A tryptophan on a β-strand sits at the heart of this binding site, amid tyrosines, histidines and charged side chains. It belongs to a bacterial cupin type-2 domain-containing protein, and the binder is an antibody Fv. All structures and binding effects here are predictions from modelled interfaces, not measurements.

The target: MTHEQNSSRFAGETTAAMNTAELEKQLHNEGFRHTYVWEDGPDRRYSDHTHPVETGHIILEGEMTLTMGGRSTTYRAGERCDGPAGAVHAACMGSAGCRYLIGEK

The starting Fv: VH: EVQLVQSGAEVKKPGASVKVSCKASGYTFTNHEIHWVRQAPGQGLEWIGGIFPGNGKAIYRRKFQGRVTMTADTSTSTVYMELSSLRSEDTAVYYCARTRFASLAYWGQGTLVTVSS VL: DVQVTQSPSSLSASVGDRVTITCRSSQSTDSWESQSSLSWYLHKPGKAPQLLIYEDTYRASGVPDRFSGSGSGTDFTLTISSLQPEDFATYYCMQEYRHLVTFGQGTKVEIK

Co-folded model of the target and the binder:
Amino acid sequence: MTHEQNSSRFAGETTAAMNTAELEKQLHNEGFRHTYVWEDGPDRRYSDHTHPVETGHIILEGEMTLTMGGRSTTYRAGERCDGPAGAVHAACMGSAGCRYLIGEK
Amino acid sequence: EVQLVQSGAEVKKPGASVKVSCKASGYTFTNHEIHWVRQAPGQGLEWIGGIFPGNGKAIYRRKFQGRVTMTADTSTSTVYMELSSLRSEDTAVYYCARTRFASLAYWGQGTLVTVSS
Amino acid sequence: DVQVTQSPSSLSASVGDRVTITCRSSQSTDSWESQSSLSWYLHKPGKAPQLLIYEDTYRASGVPDRFSGSGSGTDFTLTISSLQPEDFATYYCMQEYRHLVTFGQGTKVEIK
């Protein structure tokens, strides 16, 4: 148990590096206009809510579990999940948190 | 390990500009934001702005809009903050900090900027 | 414009005391659409600030368990359950809201 200063988590963060600028371009090409990167910590929880616009999420690191219509699906780095406009959904981040690119139409 | 190493102390005259560097190592530079925070003598922490090196976009506190420019050089993994039209009240220690979980988890050592006539 | 207000501005306490510092924000952290997070920092003269609590209530790596964060939405509390001599410092809360950062004005903790 060395004193990692959290550098080991950060080093692990870089092993599956994704080109965020290319993924933002992809979302813009699909009509998402407001793109930004967000990072939630371990087990961060968002209760049921809706968005007035469609949202797209590309998982960059960690995991996100989306619950919609009573079903839960877990998404990992490289995977994508979308939130249709008006759909009730909730989210919970994995035990290592989740860094993701989010776009809003 | 994540490290942020800042350039050395600066002494400037009123009306000049200063450019402070923050060299990052130990992570993928383009994956995380770097923010700048200062502390003037006897004052609290004050946010100046932040930049995401992954797309080069910067956001500034309104107070500094028009006087501050933040840039990122991905080839050297270095962020720069330039503050122009310096005044005596800009005398402060300037910190760069990298985000983790929407918090400022890793900090540079600080750069003292002194503005005096 | 997010406003973040800390209370008290300063306090004096003895080693072993329970210390409570409060932070109130004009912007709730409960909404995913808001993209918001509240954190706490310790700052000693001559040193860089140190992250204590992130995302409202979670203790950062390496931070002693006498430090705890509680609260949600707009009202937050940092508690030091048993004050130690090394806890003499100024404490700040901070909210990040859609990449904009706002610090509280700080609370100076003095140990007798």
């Amino acid at each position: 148990m060395t004193h990692e200063q959290n550098s080991s988590r950060f080093a692990g963060e870089t092993t599956a590096a994704m080109n965020t600028a290319e993924l933002e371009k992809q979302l813009h090409n699909e009509g998402f206009r407001h793109t930004y990167v967000w990072e939630d910590g371990p087990d961060r929880r968002y209760s049921d809510h809706t968005h007035p616009v469609e949202t797209g999420h590309i998982i960059l690191e960690g995991e996100m579990t989306l619950t919609m219509g009573g079903r839960s699906t877990t998404y990992r780095a490289g995977e994508r999940c979308d939130g249709p406009a008006g759909a009730v959904h909730a989210a919970c981040m994995g035990s290592a948190g989740c860094r993701y690119l989010i776009g809003e139409k | 390990e994540v490290q942020l190493v800042q350039s050395g102390a600066e002494v400037k005259k009123p009306g000049a500009s200063v450019k402070v560097s923050c060299k990052a190592s130990g992570y993928t530079f383009t994956n995380h934001e770097i923010h700048w925070v200062r502390q003037a003598p006897g004052q609290g922490l004050e946010w100046i702005g932040g930049i995401f090196p992954g797309n080069g976009k910067a956001i500034y506190r309104r107070k500094f809009q028009g006087r501050v420019t933040m840039t990122a050089d991905t080839s050297t993994s270095t962020v720069y903050m330039e503050l122009s039209s310096l005044r005596s009240e800009d005398t402060a220690v300037y910190y760069c900090a990298r985000t983790r979980f929407a918090s400022l988890a890793y900090w540079g050592q600080g750069t003292l900027v002194t503005v005096s006539s | 414009d997010v406003q973040v207000t800390q209370s008290p501005s300063s306090l004096s306490a003895s080693v072993g005391d329970r210390v409570t510092i409060t932070c109130r924000s004009s912007q709730s952290t409960d909404s995913w659409e808001s993209q918001s997070s509240l954190s706490w920092y310790l700052h000693k003269p001559g040193k860089a600030p140190q992250l204590l609590i992130y995302e409202d209530t979670y203790r950062a790596s390496g931070v002693p368990d006498r430090f705890s964060g509680s609260g949600s939405g707009t009202d937050f509390t940092l508690t030091i359950s048993s004050l130690q001599p090394e806890d003499f410092a100024t404490y700040y809360c901070m909210q990040e809201y859609r990449h904009l950062v706002t610090f509280g004005q700080g609370t100076k903790v003095e140990i007798k």

Binder residues are marked HC (heavy chain) or LC (light chain), and numbering runs sequentially along each chain. Each variant is compared with the parent, the best design so far.

## HC Thr28→Tyr + Ala102→Phe

Does this variant retain less affinity than the starting design? Yes, far less is predicted. In the parent, HC Thr28 grazes target Ala17, and HC Ala102 in CDR-H3 rests against the target's central Trp38. The variant has no reliable pose. Phenylalanine may crowd the tryptophan, but neither substitution is tested alone.

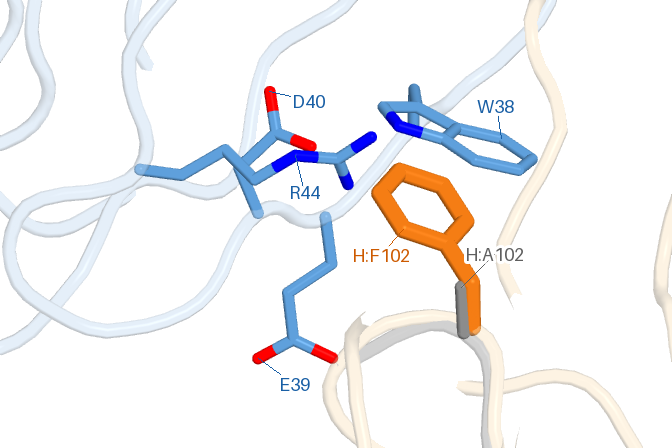
HC Ala102→Phe is overlaid on the parent's pose, with the old side chain gray, the new one orange, and target Trp38, Glu39, Asp40 and Arg44 blue. In every panel, a dashed line is a polar contact in that particular model; a bond that most other predictions lack is treated as absent in the text.

## HC His32→Glu + LC Gln35→Phe

Would this pair cost the binder some binding? Yes, the predicted loss is large. HC His32 lightly touches target Glu39 and Arg99, while LC Gln35 lies against target Tyr36 and Trp38. The variant cannot be placed with confidence. An acid near Glu39 could be repelled, or a rigid ring could fit poorly where glutamine sat.

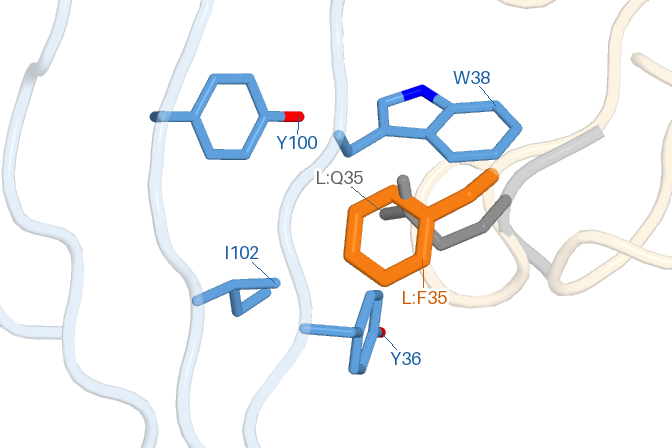
LC Gln35→Phe is overlaid on the parent's pose beside target Tyr36, Trp38, Tyr100 and Ile102.

## HC Phe52→Tyr

Is complex formation favored or disfavored by HC Phe52→Tyr? It is favored in the prediction, and this variant becomes the parent. The CDR-H2 ring keeps its packing against target Thr20 and Val37 and adds a hydrogen bond to target Arg99. The hydroxyl probably helps by reaching a polar partner without sacrificing the aromatic fit.

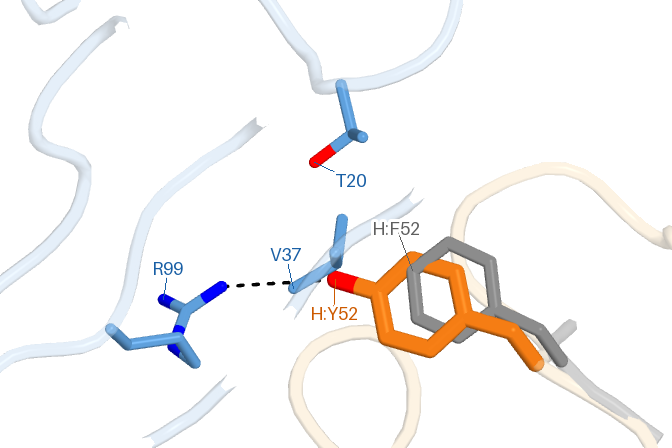
HC Phe52→Tyr is shown with target Thr20, Val37 and Arg99.

## HC Phe101→Gln

Is HC Phe101→Gln harmful or helpful? Very harmful, the model suggests. This CDR-H3 phenylalanine lies across target Glu39, Asp40, Gly41 and Pro42, where a strand runs into a loop. With glutamine, no convincing pose emerges. A broad, flat ring likely covers that stretch in a way a flexible polar side chain cannot.

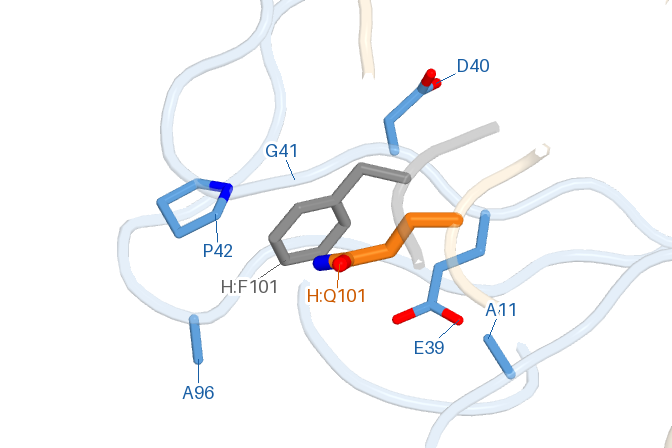
HC Phe101→Gln appears beside the target stretch from Glu39 to Pro42.

## HC Arg100→Tyr + LC Ser36→Ile

Does this combination raise, lower or preserve binding? It sharply lowers predicted binding. In the parent, HC Arg100 forms a salt bridge with target Glu39, and the LC Ser36 backbone hydrogen-bonds to target Arg44. The variant's placement is uncertain, so lost charge pairing and the bulk of a branched isoleucine both remain possible causes.

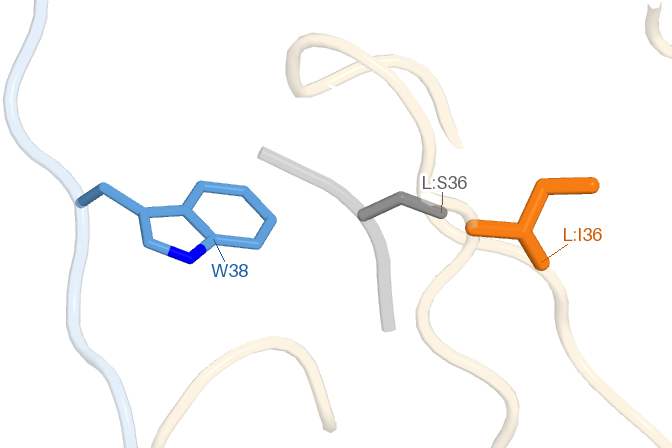
LC Ser36→Ile is overlaid on the parent's pose near target Trp38.

## LC Glu96→Lys

Does the LC Glu96→Lys variant hold less affinity than the parent? No, it is predicted to hold far more, and it becomes the new parent. Both side chains at this CDR-L3 position lean on target Trp38, so the contact changes lie elsewhere, in CDR-L1.

LC Gln35 gains hydrogen bonds to target Tyr36 and Tyr46, and LC Ser34 gains one to target Glu104. Meanwhile LC Trp32 lets go of target Tyr100, and LC Glu33 loses its hydrogen bond to target His49. Reversing the charge may suit a site with several acidic residues and let the neighboring loop settle differently.

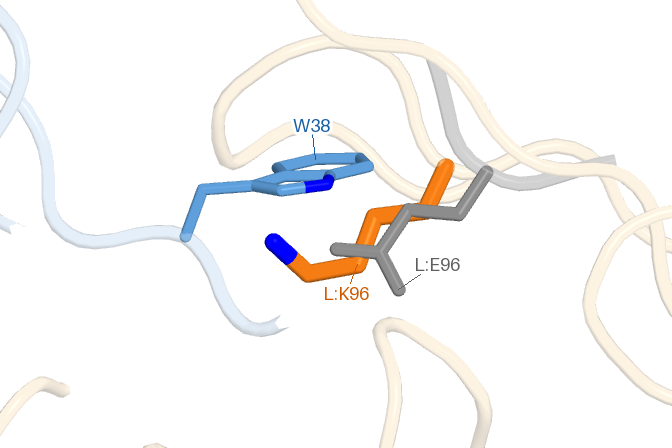
LC Glu96→Lys is shown with target Trp38.

## LC Arg98→Leu

Is it true that LC Arg98→Leu costs some binding? Yes, computed binding falls. This CDR-L3 arginine lies against target His34 and Tyr36 and forms a salt bridge with target Glu104. Leucine keeps only Tyr36, and some CDR-L1 contacts disappear too. A shorter, nonpolar side chain seems a poor match for this partly polar patch.

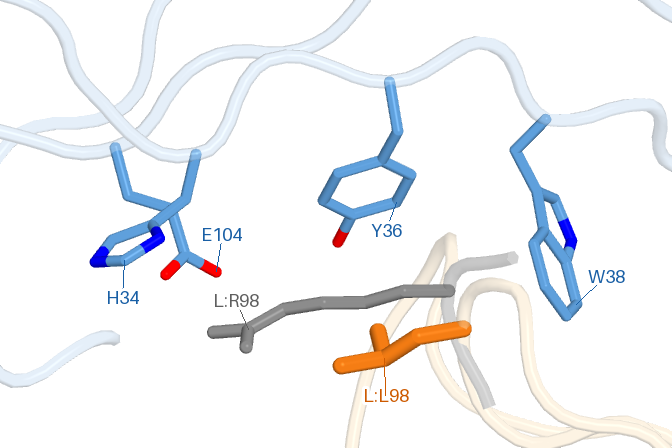
LC Arg98→Leu is shown with target His34, Tyr36, Trp38 and Glu104.

## LC Arg98→Gln

Does LC Arg98→Gln favor or disfavor the complex? Neither, as predicted binding is about the same. Glutamine gives up the salt bridge to target Glu104 but stays against target His34 and Tyr36, adding a hydrogen bond to the histidine. The charge appears dispensable when a polar side chain can still engage both rings.

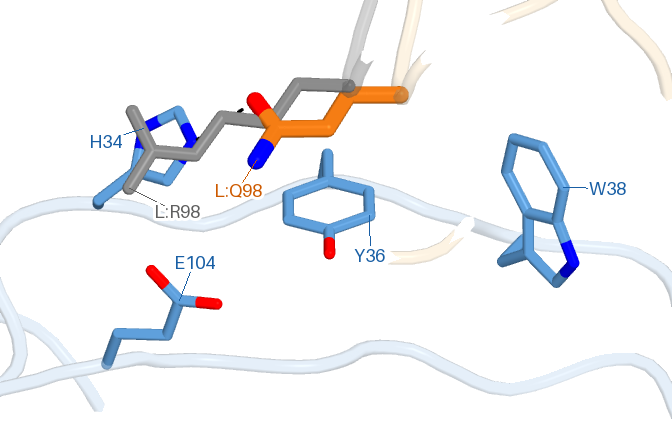
LC Arg98→Gln appears beside target His34, Tyr36, Trp38 and Glu104.

## LC Arg98→Phe

Does LC Arg98→Phe help or harm? It harms modelled binding. Phenylalanine meets target Tyr36 but loses target His34 and Glu104, while hydrogen bonds from LC Ser34 and LC Gln35 also go. Aromatic bulk apparently cannot replace a flexible chain with a polar tip.

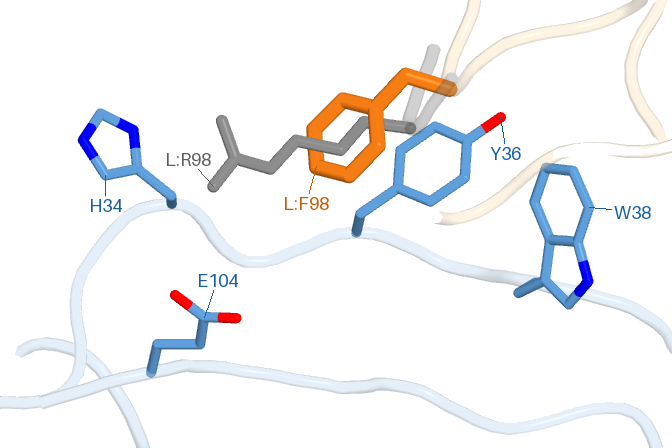
LC Arg98→Phe is drawn with target His34, Tyr36, Trp38 and Glu104.

## LC Arg98→Lys

Consider LC Arg98→Lys: does it raise, lower or preserve binding? It roughly preserves predicted binding. Lysine reproduces arginine's packing with target His34 and Tyr36 and its salt bridge to target Glu104. The pose shifts and trades some hydrogen bonds for others, but a long, basic side chain seems to do the same job.

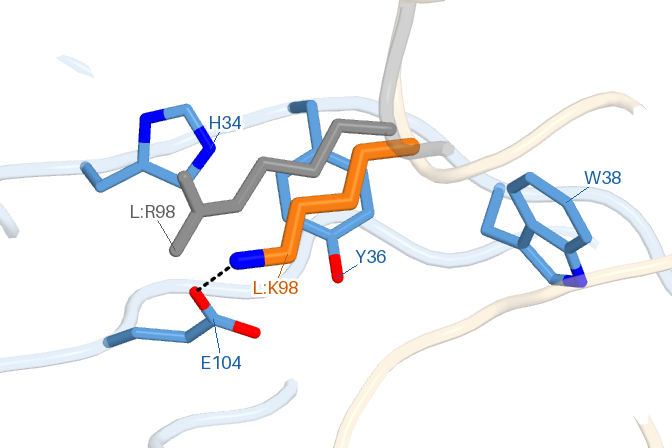
LC Arg98→Lys is shown near target His34, Tyr36, Trp38 and Glu104.

## LC Glu55→Asp

Does the LC Glu55→Asp variant retain less affinity? Yes, less is predicted. Either acid at this CDR-L2 position pairs with target Arg44 and hydrogen-bonds to the backbone of target Gly41, despite the like charge of target Asp40 nearby.

These local contacts do not explain the drop. The shorter aspartate may have to pull the light chain over to keep them, which would fit the loss of LC Gln35's hydrogen bonds to target Tyr36 and Tyr46.

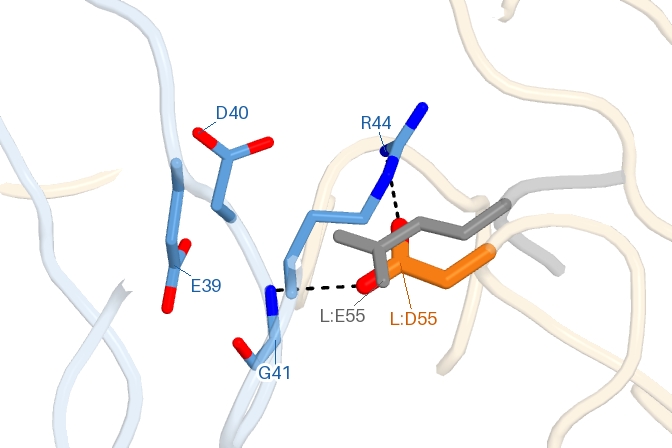
LC Glu55→Asp appears with target Glu39, Asp40, Gly41 and Arg44.

## HC Gly54→Leu

Would HC Gly54→Leu give up some binding? Yes, according to the model. The CDR-H2 glycine only brushes Thr20 and Ala21 on a target helix. Leucine sits against Thr20, but neighboring HC Asn55 loses its packing with Ala21. The loop may need glycine's small size or backbone freedom.

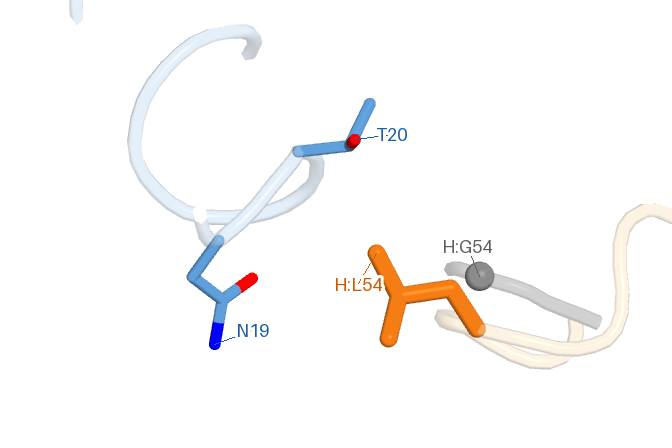
HC Gly54→Leu is shown with target Asn19 and Thr20.

## HC Arg100→Tyr + LC Ser36→Arg

Is the complex favored or disfavored by this pair? It is disfavored in the prediction. In the current parent HC Arg100 only skims target Glu39, as does its replacement. LC Arg36 makes a backbone hydrogen bond to target Arg44, which serine hardly touched, but LC Ser34 and LC Gln35 each lose a hydrogen bond. Both variants containing HC Tyr100 fare poorly, though neither isolates it.

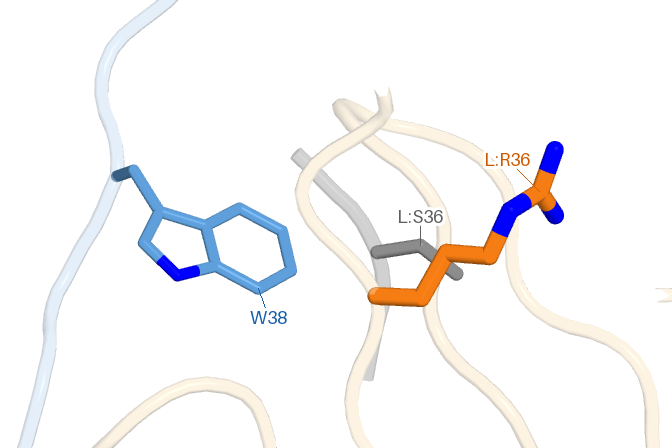
LC Ser36→Arg is drawn near target Trp38.

## LC Ser34→Gly + Tyr58→Arg

Are these substitutions harmful or helpful? Helpful, the model suggests, and both pass into the parent. LC Gly34 surrenders serine's hydrogen bond to target Glu104. In CDR-L2, LC Arg58 hydrogen-bonds to the backbone of target Pro42, whereas tyrosine had no stable contact. The gain could come from arginine's reach, glycine's flexibility or both.

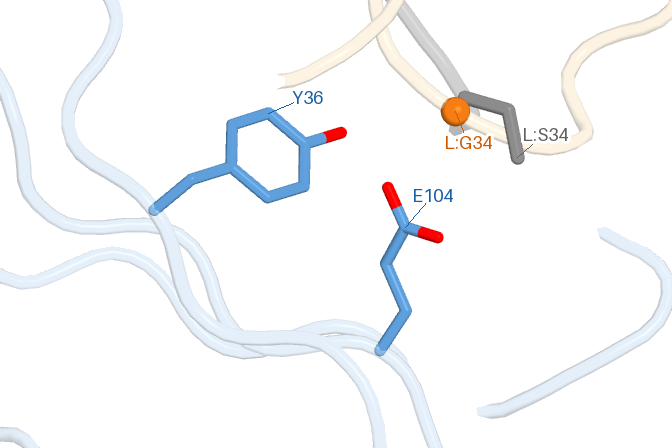
LC Ser34→Gly is shown with target Tyr36 and Glu104.

## LC Arg98→Asn

Does LC Arg98→Asn raise, lower or preserve binding? It lowers predicted binding. Asparagine touches and hydrogen-bonds to target Tyr36 but loses target His34 and Glu104. Being one carbon shorter than glutamine, it probably lacks the reach. At this position, the tolerated replacements all keep His34, and the harmful ones all lose it.

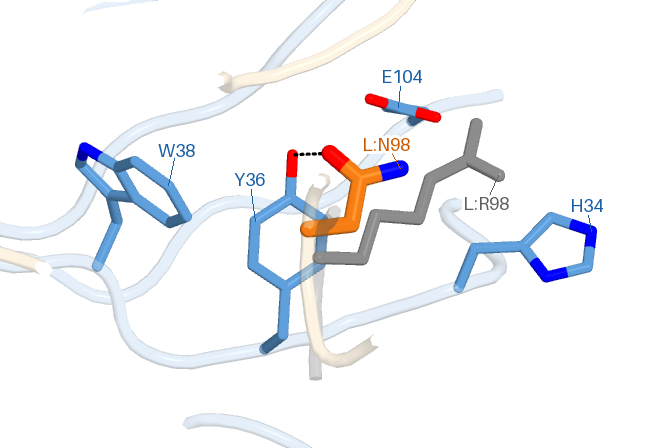
LC Arg98→Asn appears with target His34, Tyr36, Trp38 and Glu104.

## LC Trp32→Phe + Gln35→Lys

Does this variant hold less affinity than the parent? No, about the same is expected, and the parent stays. LC Phe32 keeps tryptophan's contacts with target His49 and His51. LC Lys35, like glutamine, lies along target Tyr36, Trp38 and Ile102 and hydrogen-bonds to target Tyr36 and Tyr100. Both lose target Tyr46, but a ring and a long polar chain seem to preserve the main roles.

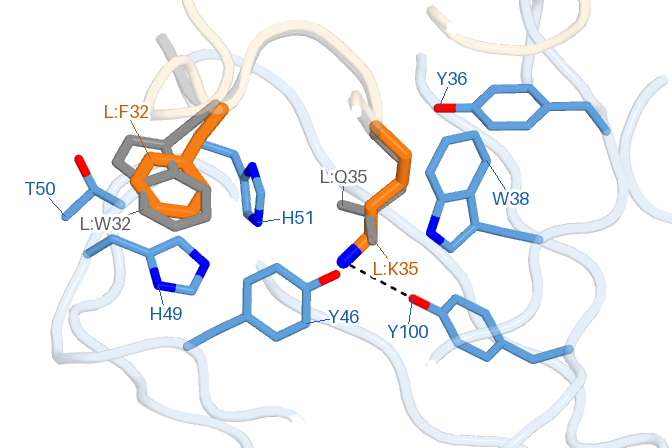
LC Trp32→Phe + Gln35→Lys is shown with target Tyr36, Trp38, Tyr46, His49, His51 and Tyr100.

## HC Thr30→Ile

Is it true that HC Thr30→Ile costs binding? No, predicted binding is essentially retained. Neither side chain at this CDR-H1 position makes a lasting target contact, which probably explains why losing the hydroxyl matters little. The parent keeps threonine.

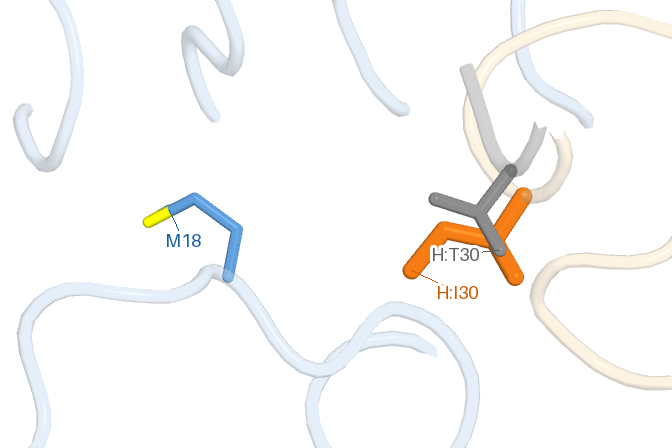
HC Thr30→Ile is drawn with target Met18.

## HC Arg98→Ser

Does HC Arg98→Ser favor or disfavor complex formation? Neither, in the model, so it is not carried forward. At the base of CDR-H3, neither arginine nor serine steadily engages the target. Even this considerable change in size and charge appears to be tolerated.

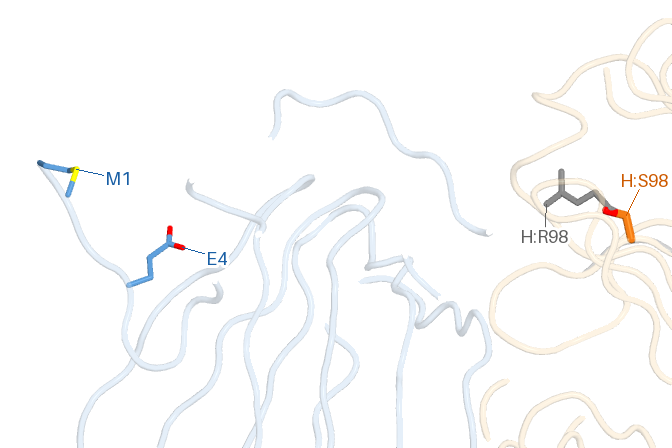
HC Arg98→Ser is shown with target Met1 and Glu4.

## What the target wants

The best design carries HC Phe52→Tyr + LC Ser34→Gly + LC Tyr58→Arg + LC Glu96→Lys. It is predicted to bind far better than the start, with a confidently modelled interface.

Its sequence: VH: EVQLVQSGAEVKKPGASVKVSCKASGYTFTNHEIHWVRQAPGQGLEWIGGIYPGNGKAIYRRKFQGRVTMTADTSTSTVYMELSSLRSEDTAVYYCARTRFASLAYWGQGTLVTVSS VL: DVQVTQSPSSLSASVGDRVTITCRSSQSTDSWEGQSSLSWYLHKPGKAPQLLIYEDTRRASGVPDRFSGSGSGTDFTLTISSLQPEDFATYYCMQKYRHLVTFGQGTKVEIK

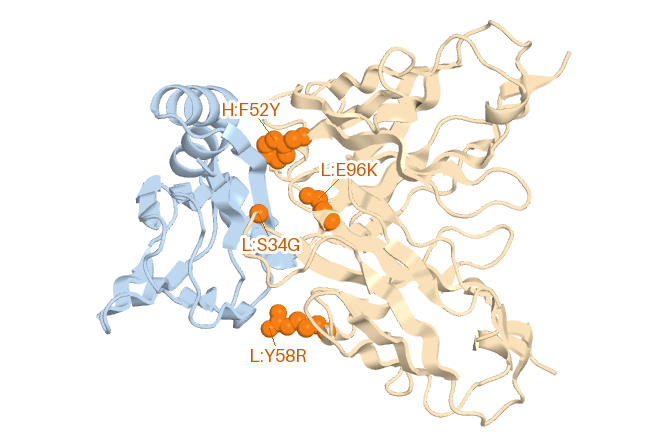
The final complex is shown with the target pale blue, the binder pale orange, and side chains that differ from the start as orange spheres.

The predictions favor surrounding target Trp38 with small or flexible side chains: alanine at HC 102, glutamine or lysine at LC 35, and above all lysine in place of glutamate at LC 96. Aromatic rings belong farther out, with HC Phe101 covering target Glu39 to Pro42, HC Tyr52 reaching target Arg99, and a ring at LC 32 meeting target His49 and His51.

At the polar contacts, length appears to matter. LC 98 does best with arginine, lysine or glutamine, which span target His34 and Tyr36, and LC 55 prefers glutamate opposite target Arg44. LC Gly34 and LC Arg58 are favored as a pair.

The models argue against shortening those polar side chains, making LC 98 hydrophobic, putting leucine at HC 54 or trading the HC Phe101 ring for glutamine. Rings at HC 100, HC 102 and LC 35, and bulk at LC 36, also look risky, though that evidence comes only from paired substitutions.